# Designing a minibinder for a FAS1-like dehydratase domain

The edge of a β-strand poses an awkward chemical problem. Its backbone needs hydrogen-bond partners in precise positions, while the side chains around it can be greasy and charged within a few ångströms. Our target, a FAS1-like dehydratase domain-containing protein from Actinomycetota, offers such an edge, lined with aspartates, a lysine and aromatic rings, beside hydrophobic helices and an acidic loop.

Target sequence: MAINLEMVGYEYPKSQPLVVTVSDIQNFCVAIGDRKPDYKSDLVAPPTFVISLIMQAMTFAMNDPKLNMDYARVVHADQKFDYNRPIFAGDVLTVRMRIADIRQKMGSDFVTFETQVLDQSQQLLATTTSLLIVRGTDGAA

Starting binder, 81 residues: DDYEEEVATLRAKPPKLRYQVTGYPADEPPPEVEPFDDDDPDVQVVRVELEAPPGKPPTMLEAIRALHRALGGDRLAWLRR

Predicted complex (target, then binder):
């Protein structure tokens, strides 16, 4: 079956609260090749850290039978981060993802996820935009 | 001390960062990427070129690591403006 175009505009439920710890920030910094994390004072996350917070929601959407993406053919092409403030250790955050757009072009599906990151007071901390391309959908059907 | 200055910079100008991944298999043309509608001049755009074997697109982690190196290997390097 082809990707479900009716899912454009669908909003997934908000995540459970996510507590950001110093260890979470340190582990992410090690994973991206940062030199030597300071385990005692890493209180602010790098801007790319938000990827670790949205990955579970994005993986869920990519495997959602209602959306019907071919996960095996997905590539990550474009990513935007728009912060209102930085993420700190101790933040308690929720994420809410929606399918902002689906375009079909040249045998591929171009899927845009937009995710809002909300603080404990439900104020917008950041908006992320992820572009995923599902390769060869015309030929794969 | 240096951390306090960096945090103050982050609070004063929160990050607006975009990266685009290229470097699909070397013998294939790059995929056509539809641009985000992004008129904001404050967005820092970084192109991340990665080499990938045929049929194996770059992973998310590989892209983020390459972005980190492109920013000078400093997790907060984009704050230096």

The starting binder laid a strand along that edge, with a helix on either side. A script chose the mutations, and each variant was compared with the baseline, the best design so far. All structures and binding outcomes here are computed predictions, untested by experiment.

## 1. Leu10Tyr, Pro14Phe, Phe36Asn

Leu10, in the binder's first helix, touched target Pro86. The binder's loops placed Pro14 against target Tyr83, Asn84 and Arg85, and Phe36 against target Lys80.

Once these mutations were introduced, predicted binding weakened. Tyr10 added target Val44 and Phe88, but Phe14 kept only Arg85 and Asn36 let go. The loop losses may have outweighed the tyrosine's extra reach.

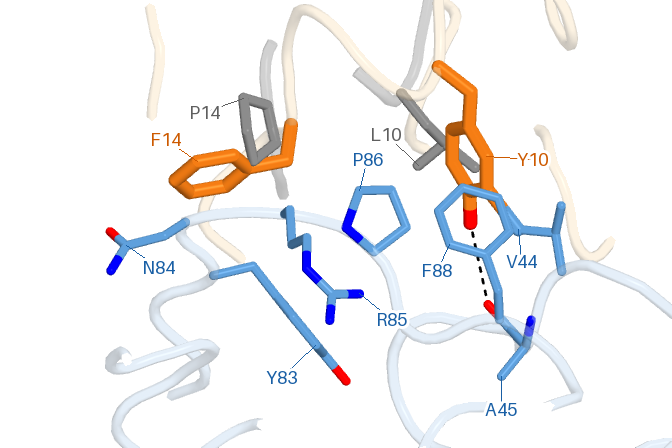
Leu10Tyr and Pro14Phe near target Val44, Arg85, Pro86 and Phe88, with old side chains gray, new ones orange and target residues blue. Throughout, dashed lines are the polar contacts of just the one model drawn; the text follows the consensus of the predictions, so the two can differ.

## 2. Pro15Trp, His68Val

Binder Pro15 rested on target Pro47 and Tyr83, sharing a backbone hydrogen bond with the latter. His68, in the binder's second helix, met target Ile32 and Asp34.

With these mutations, the modelled grip was far worse, and no reliable bound arrangement emerged. A bulky ring replacing proline or the loss of a polar histidine could be responsible.

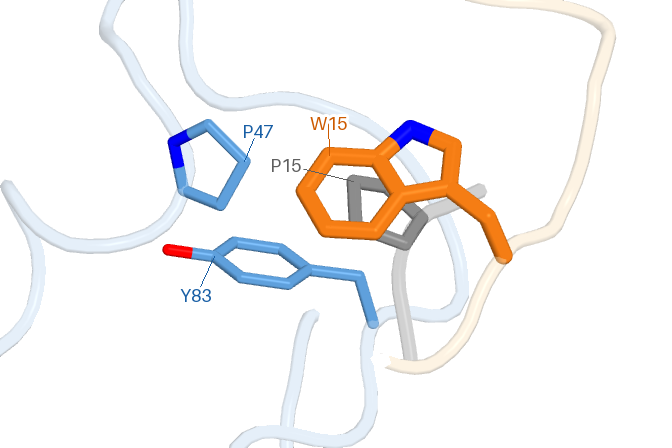
Pro15Trp, laid onto the earlier pose, beside target Pro47 and Tyr83.

## 3. Pro14Val, Val33Asn, Met60His

Binder Pro14 sat against target residues 83–85, and loop residue Val33 grazed target Ala77, Asp78 and Leu131. Met60, in the second helix, lay on target Ile51 and His76.

The computed verdict was a large loss. The binder could not be placed with confidence, leaving no contacts to explain why.

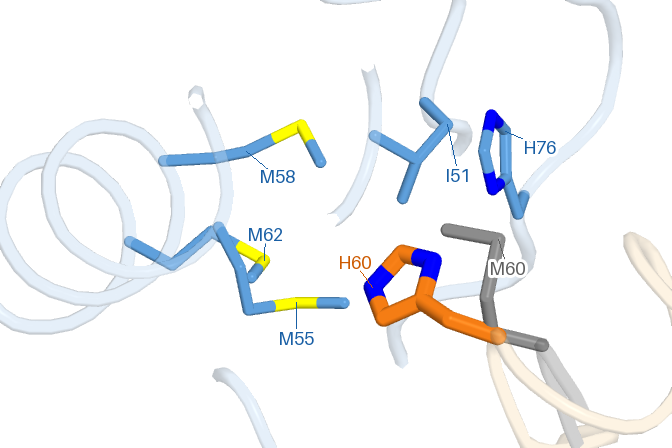
Met60His near target Ile51, Met55 and His76.

## 4. Met60Gln, His68Tyr, Gly73Glu

Binder Met60 touched target Ile51 and His76, His68 touched target Ile32 and Asp34, and loop residue Gly73 brushed target Asp34 and Arg35.

These changes made the binder neither tighter nor weaker in the prediction, so the baseline stood. Gln60 lay against target Ile51 and Met55, while Glu73 grazed target Lys36. Tyr68 kept both neighbors and hydrogen-bonded to Asp34, suggesting that another polar ring can serve here.

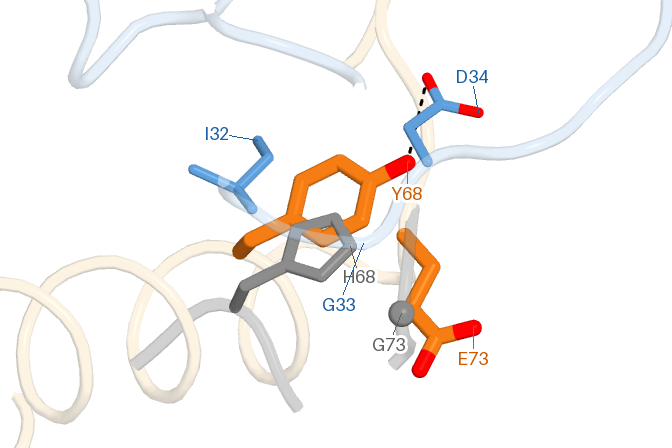
His68Tyr and Gly73Glu beside target Ile32, Gly33 and Asp34.

## 5. Pro14Met, Tyr24Phe, Val43Ile

Binder Pro14 leaned on target residues 83–85, strand residue Tyr24 covered target Val75, and loop residue Val43 skimmed target Lys80.

This variant was predicted to grip worse. Phe24 and Ile43 behaved like their predecessors, but Met14 only brushed Tyr83, and binder Gln20 lost its hydrogen bond to target Asp78. Proline's rigidity may have helped shape the approach to the strand.

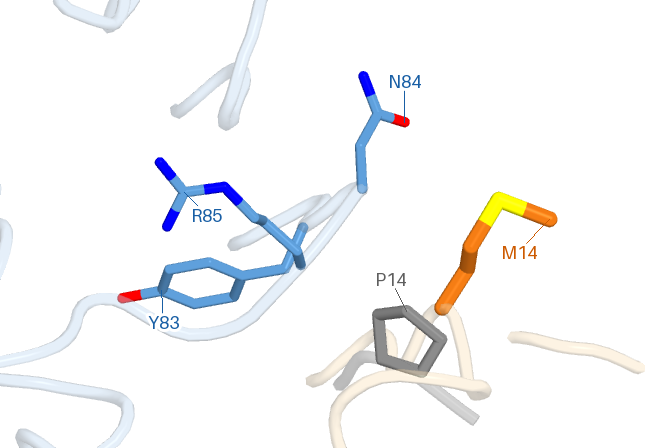
Pro14Met beside target Tyr83, Asn84 and Arg85.

## 6. Pro15Glu, Arg18Gln, Glu34Ala

Binder Pro15 contacted target Pro47 and Tyr83. Arg18, on the binder's strand, formed a salt bridge with target Asp78 and lay along target Lys80, while loop residue Glu34 grazed target Lys105.

The prediction came back as a loss. Glu15 and Gln18 made only glancing contact, and Ala34 nothing lasting. Losing both a backbone hydrogen bond and a salt bridge plausibly loosened the strand.

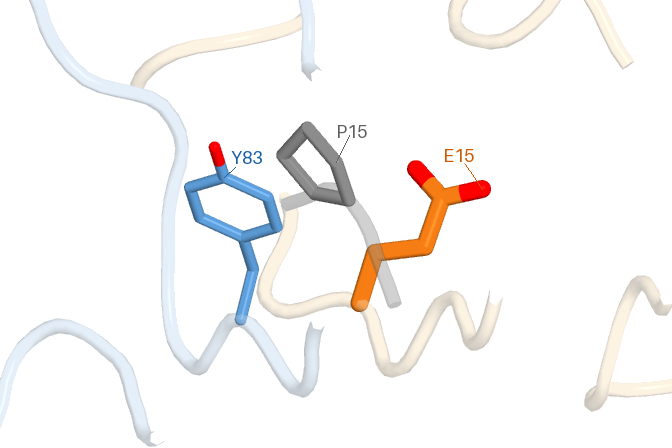
Pro15Glu beside target Tyr83, with the old binder laid onto the new pose.

## 7. Arg11Lys, Tyr19Phe

Arg11, in the binder's first helix, rested on target Phe88. Strand residue Tyr19 touched target His76, Gln79 and Phe81, pairing its backbone with Gln79.

Once both were replaced, expected binding was about the same, and neither mutation was kept. Lys11 still met Phe88. Phe19 sat among target Pro47, Phe81 and Tyr83, its backbone now paired with Phe81. The tyrosine hydroxyl seemed dispensable.

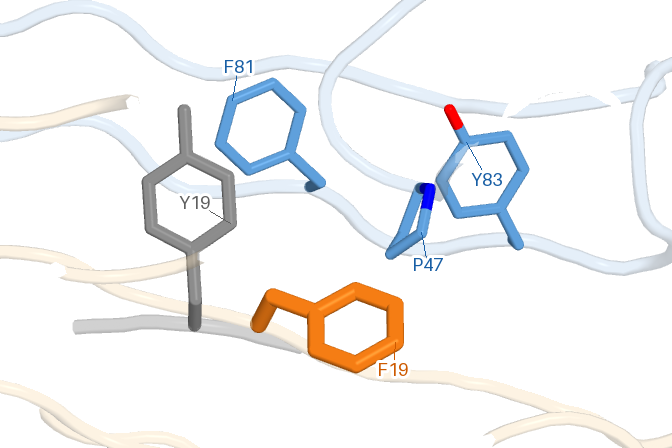
Tyr19Phe among target Pro47, Phe81 and Tyr83, with the old binder laid onto the new pose.

## 8. Leu10Ile, Arg18Lys

Binder Leu10 touched target Pro86, while binder Arg18 reached target Asp78 and Lys80.

With this pair, the modelled grip improved, and the variant became the baseline. Ile10 contacted both Pro86 and target Phe88, a good match for a branched hydrocarbon, and Lys18 lay against target Asp82.

The strands now paired two residues further along, with binder Val21 facing target Gln79 instead of Ala77, and binder Arg75 lost its hold on the target. The gain may reflect this reseating as much as either side chain.

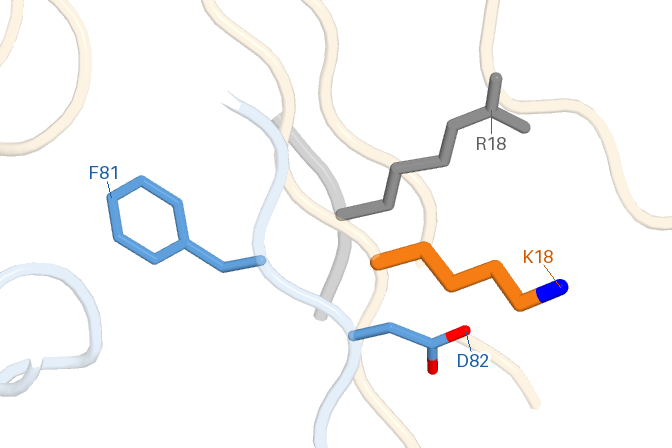
Arg18Lys near target Phe81 and Asp82, with the old binder laid onto the new pose.

## 9. Gln20Asp, Arg75Met

Gln20, on the binder's strand, hydrogen-bonded to target Asp78 and lay against target Lys80. Arg75, in the loop after the second helix, had no lasting partner.

The computed result was a large loss. Met75 found target Val44, Ala45, Pro47 and Pro86, but Asp20 put a negative charge next to Asp78. Trading a hydrogen bond for repulsion was the likelier cause.

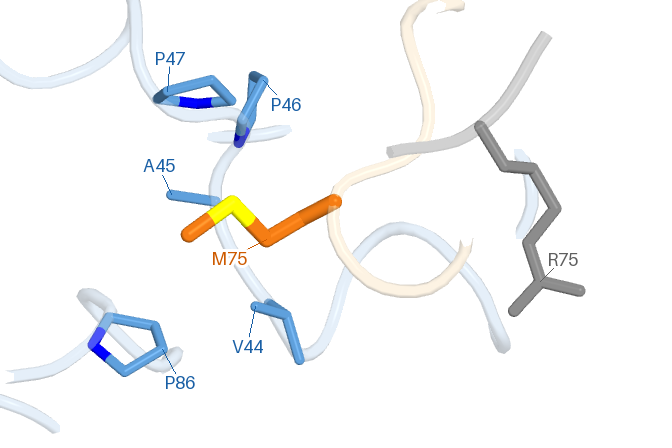
Arg75Met near target Val44, Ala45, Pro47 and Pro86, with the old binder laid onto the new pose.

## 10. Pro31Ala, Glu34Phe, Arg75His

In the binder's long loop, Pro31 touched target Ala77 and the Glu34 backbone hydrogen-bonded to target Lys80. Binder Arg75 was unengaged.

After these mutations, predicted binding was much weaker. His75 nestled among target Cys29, Tyr39, Leu43, Val44 and Pro46. However, Ala31 lost contact, and Phe34 gave up the hydrogen bond, settling on target Thr112 and Leu131. Disturbing the long loop may have cost more than the histidine supplied.

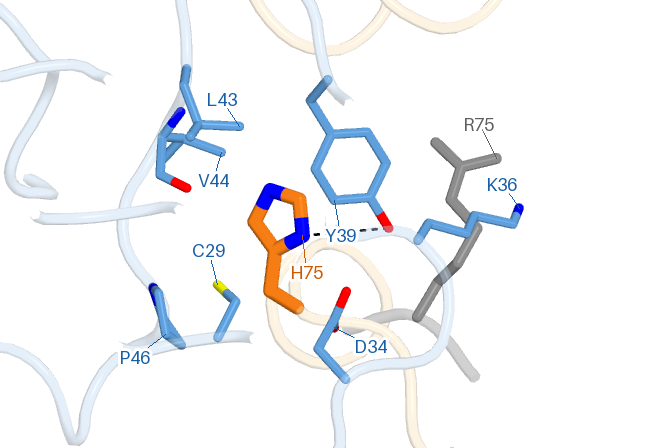
Arg75His among target Cys29, Tyr39, Val44 and Pro46, with the old binder laid onto the new pose.

## 11. Gly23Ala, Tyr24His, Arg75Phe

Binder Gly23 paired its backbone with target Ala77. Neither Tyr24 nor Arg75 of the binder held a steady contact.

With all three changed, the binder was expected to grip better, and this became the baseline. Ala23 kept the pairing, His24 stayed free, and Phe75 covered target Val44, Pro46 and Pro47. Aromatic rings sit well against prolines, though alanine's greater preference for strands could also have helped.

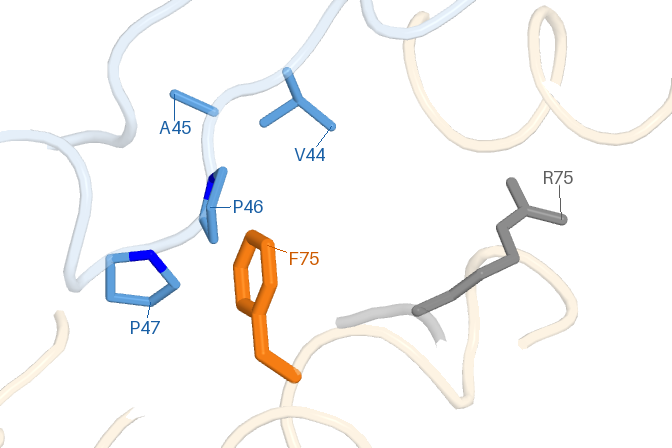
Arg75Phe against target Val44, Pro46 and Pro47, with the old binder laid onto the new pose.

## 12. Val21His, Ala23Trp

Binder Val21 and Ala23 made backbone hydrogen bonds with target Gln79 and Ala77, respectively.

The modelled verdict was a heavy loss. Both bonds survived, with His21 now touching Gln79 and Trp23 touching target Val75. But the binder's Met60, Ile64 and Leu71 lost their contacts with target Met55, Phe81 and Pro47, as though the bulkier strand had nudged the second helix away.

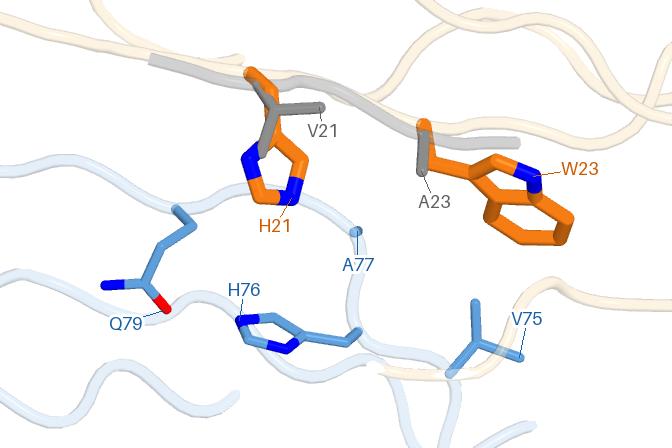
Val21His and Ala23Trp beside target Val75, Ala77 and Gln79.

## 13. Lys56Arg, Ile64Leu, Phe75Arg

Binder loop residue Lys56 had no stable partner. Ile64, in the second helix, touched target Thr48, Ile51 and Phe81, and Phe75 covered target Val44, Pro46 and Pro47.

Once these were swapped, the binder became weaker in the prediction. Arg56 stayed free, and Arg75 formed salt bridges with target Asp34 and Asp42. Leu64 exchanged Phe81 for target Phe28, while binder His68 lost its hydrogen bond to Thr48. A poorer helix fit may have offset the new charge pairs.

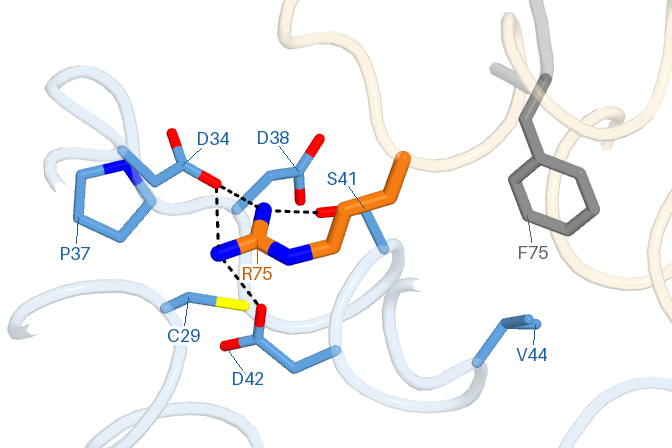
Phe75Arg near target Cys29, Asp34, Ser41 and Asp42, with the old binder laid onto the new pose.

## 14. Val21Leu, Phe75Lys

Binder Val21 paired with target Gln79, and binder Phe75 lay over target Val44, Pro46 and Pro47.

This pair worsened the predicted grip. Leu21 kept its pairing and reached target Phe81, while Lys75 left the hydrophobic patch for salt bridges with target Asp34 and Asp42. Binder Met60 and Ile64 lost target Met55 and Ile51, again hinting that extra bulk at 21 disturbed the helix.

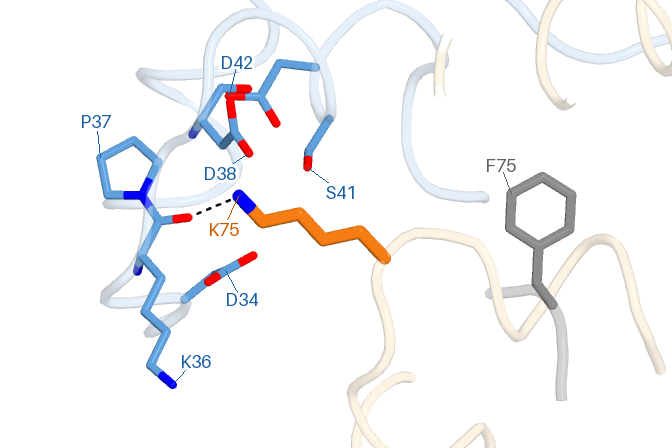
Phe75Lys near target Asp34 and Asp42, with the old binder laid onto the new pose.

## 15. Lys16Glu, Arg65Gln, His68Leu

Binder strand residue Lys16 grazed target Tyr83 and Asn84. In the second helix, Arg65 touched target Ile32 and hydrogen-bonded to the backbone of target Ala31. His68 contacted target Ile32 and Pro46 and hydrogen-bonded to target Asp34 and Thr48.

The computation returned a large loss. Glu16 remained peripheral, and Gln65 bonded to the Ile32 backbone. Leu68 kept only Ile32, and its inability to satisfy the nearby polar groups probably mattered.

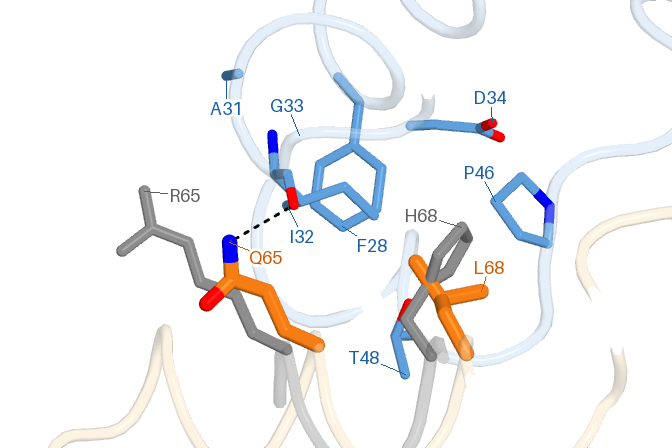
His68Leu and Arg65Gln near target Ala31, Ile32, Asp34 and Thr48.

## 16. Pro15Gln, Arg65Asn, Leu76Ala

Binder Pro15 now rested on target Pro86, Arg65 engaged target Ala31 and Ile32, and loop residue Leu76 had no consistent contact.

With these mutations in place, expected binding fell. Gln15 merely brushed target Asn84 and Arg85, Ala76 grazed target Lys36, and Asn65 disengaged. The polar replacements apparently gave up useful packing, asparagine perhaps being too short to reach Ile32.

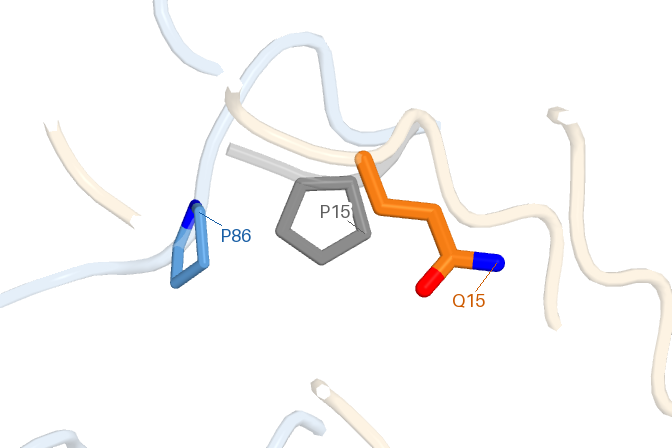
Pro15Gln beside target Pro86.

## 17. Glu4Pro, Gln20Met, Ala63Val

Binder Glu4 and Ala63, in the first and second helices, had no steady contacts. Gln20 hydrogen-bonded to target Asp78 and touched target Lys80.

This binder's modelled grip was far worse. Pro4 stayed clear of the target, Val63 skimmed target His76 and Gln79, and Met20 kept only Lys80. Like aspartate, methionine could not donate a hydrogen bond to Asp78, although the helix mutations may share the blame.

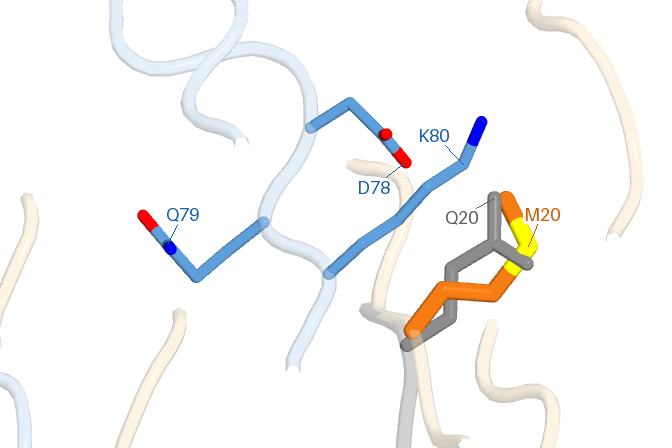
Gln20Met beside target Asp78, Gln79 and Lys80.

## 18. Phe36Leu, Pro58Arg

In the binder's loops, Phe36 lay against target Lys80 and Phe81, and Pro58 against target Val75.

The predicted verdict was a large loss. Leu36 no longer reached Phe81, Arg58 only brushed Val75 and target His76, and binder Ile64 also lost Phe81. The two original rings may have supported the packing along this strand.

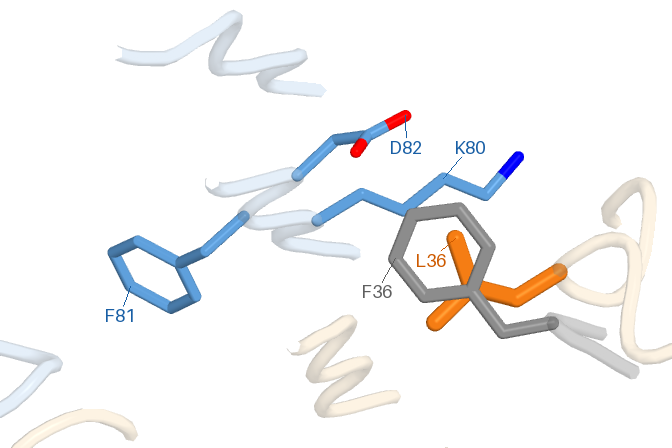
Phe36Leu near target Lys80, Phe81 and Asp82.

## 19. Leu17Gly, Arg65Met, Phe75Arg

Binder strand residue Leu17 touched target Tyr83 and paired with its backbone. Arg65 engaged target Ala31 and Ile32, and Phe75 covered target Val44, Pro46 and Pro47.

Once these mutations were introduced, predicted binding tightened, giving a new baseline. Gly17 kept the backbone bond, and binder Tyr19 now reached Tyr83, perhaps using the vacated space. Met65 lost the hydrogen bond but kept Ile32, a natural hydrophobic partner.

Arg75 touched target Cys29 and Pro46, formed salt bridges with target Asp34 and Asp38, and hydrogen-bonded to the backbone of target Lys36. The same mutation had appeared in the losing variant 13, so its value may depend on its companions.

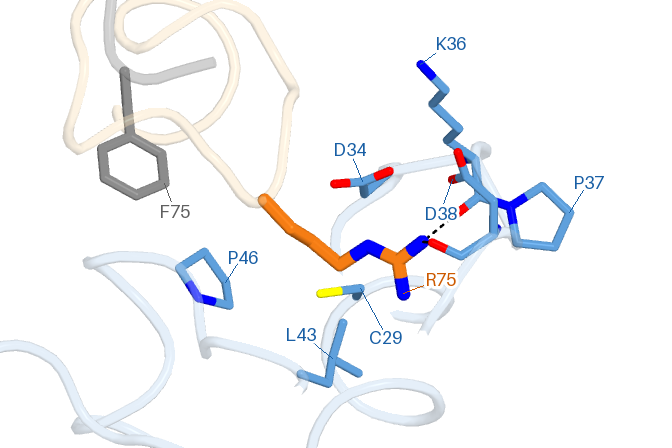
Phe75Arg near target Cys29, Asp34, Asp38 and Pro46, with the old binder laid onto the new pose.

## The resulting design

Variant 19 was the best overall, with a confidently modelled interface and far better predicted binding than the start. It carried Leu10Ile, Leu17Gly, Arg18Lys, Gly23Ala, Tyr24His and Arg65Met, with position 75 back at arginine.

Final sequence: DDYEEEVATIRAKPPKGKYQVTAHPADEPPPEVEPFDDDDPDVQVVRVELEAPPGKPPTMLEAIMALHRALGGDRLAWLRR

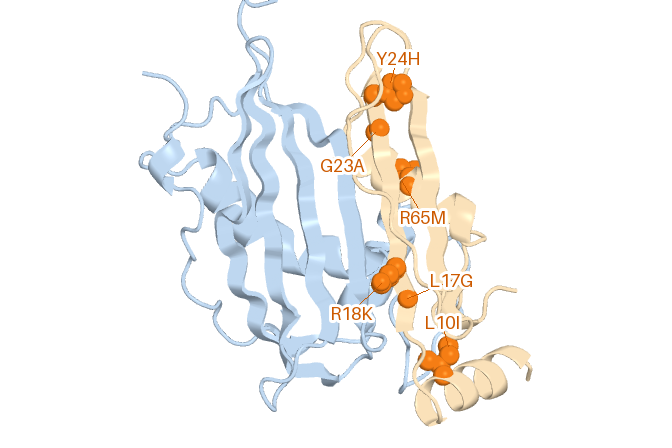
The final complex, with the target pale blue, the binder pale orange and side chains that differ from the start as orange spheres.

## What this target wants

Mutations always came in groups, so individual preferences remain inferences. The predictions favored a binder strand pairing positions 17, 19, 21 and 23 with target Tyr83, Phe81, Gln79 and Ala77. They favored compact residues at 17, 21 and 23, an aromatic ring at 19, and a hydrogen-bond donor such as Gln20 facing target Asp78.

Around that strand, the favored binder put Ile10 on target Pro86 and Phe88, Phe36 on target Lys80 and Phe81, and Trp78 on target Pro46 and Pro47. Its second helix offered Met60 and Ile64 to target Ile51, a long side chain at 65 to target Ile32, and a polar ring at 68 to target Asp34. Binder position 75 could use either phenylalanine on the prolines or arginine among the aspartates, depending on context.

The predictions disfavored variants that replaced binder Pro14 or Pro15, shrank Phe36, enlarged Val21, put an aliphatic residue at 68 or placed an acid opposite target Asp78. New contacts at one position often failed to make up for disturbing the strand or the helix beside it.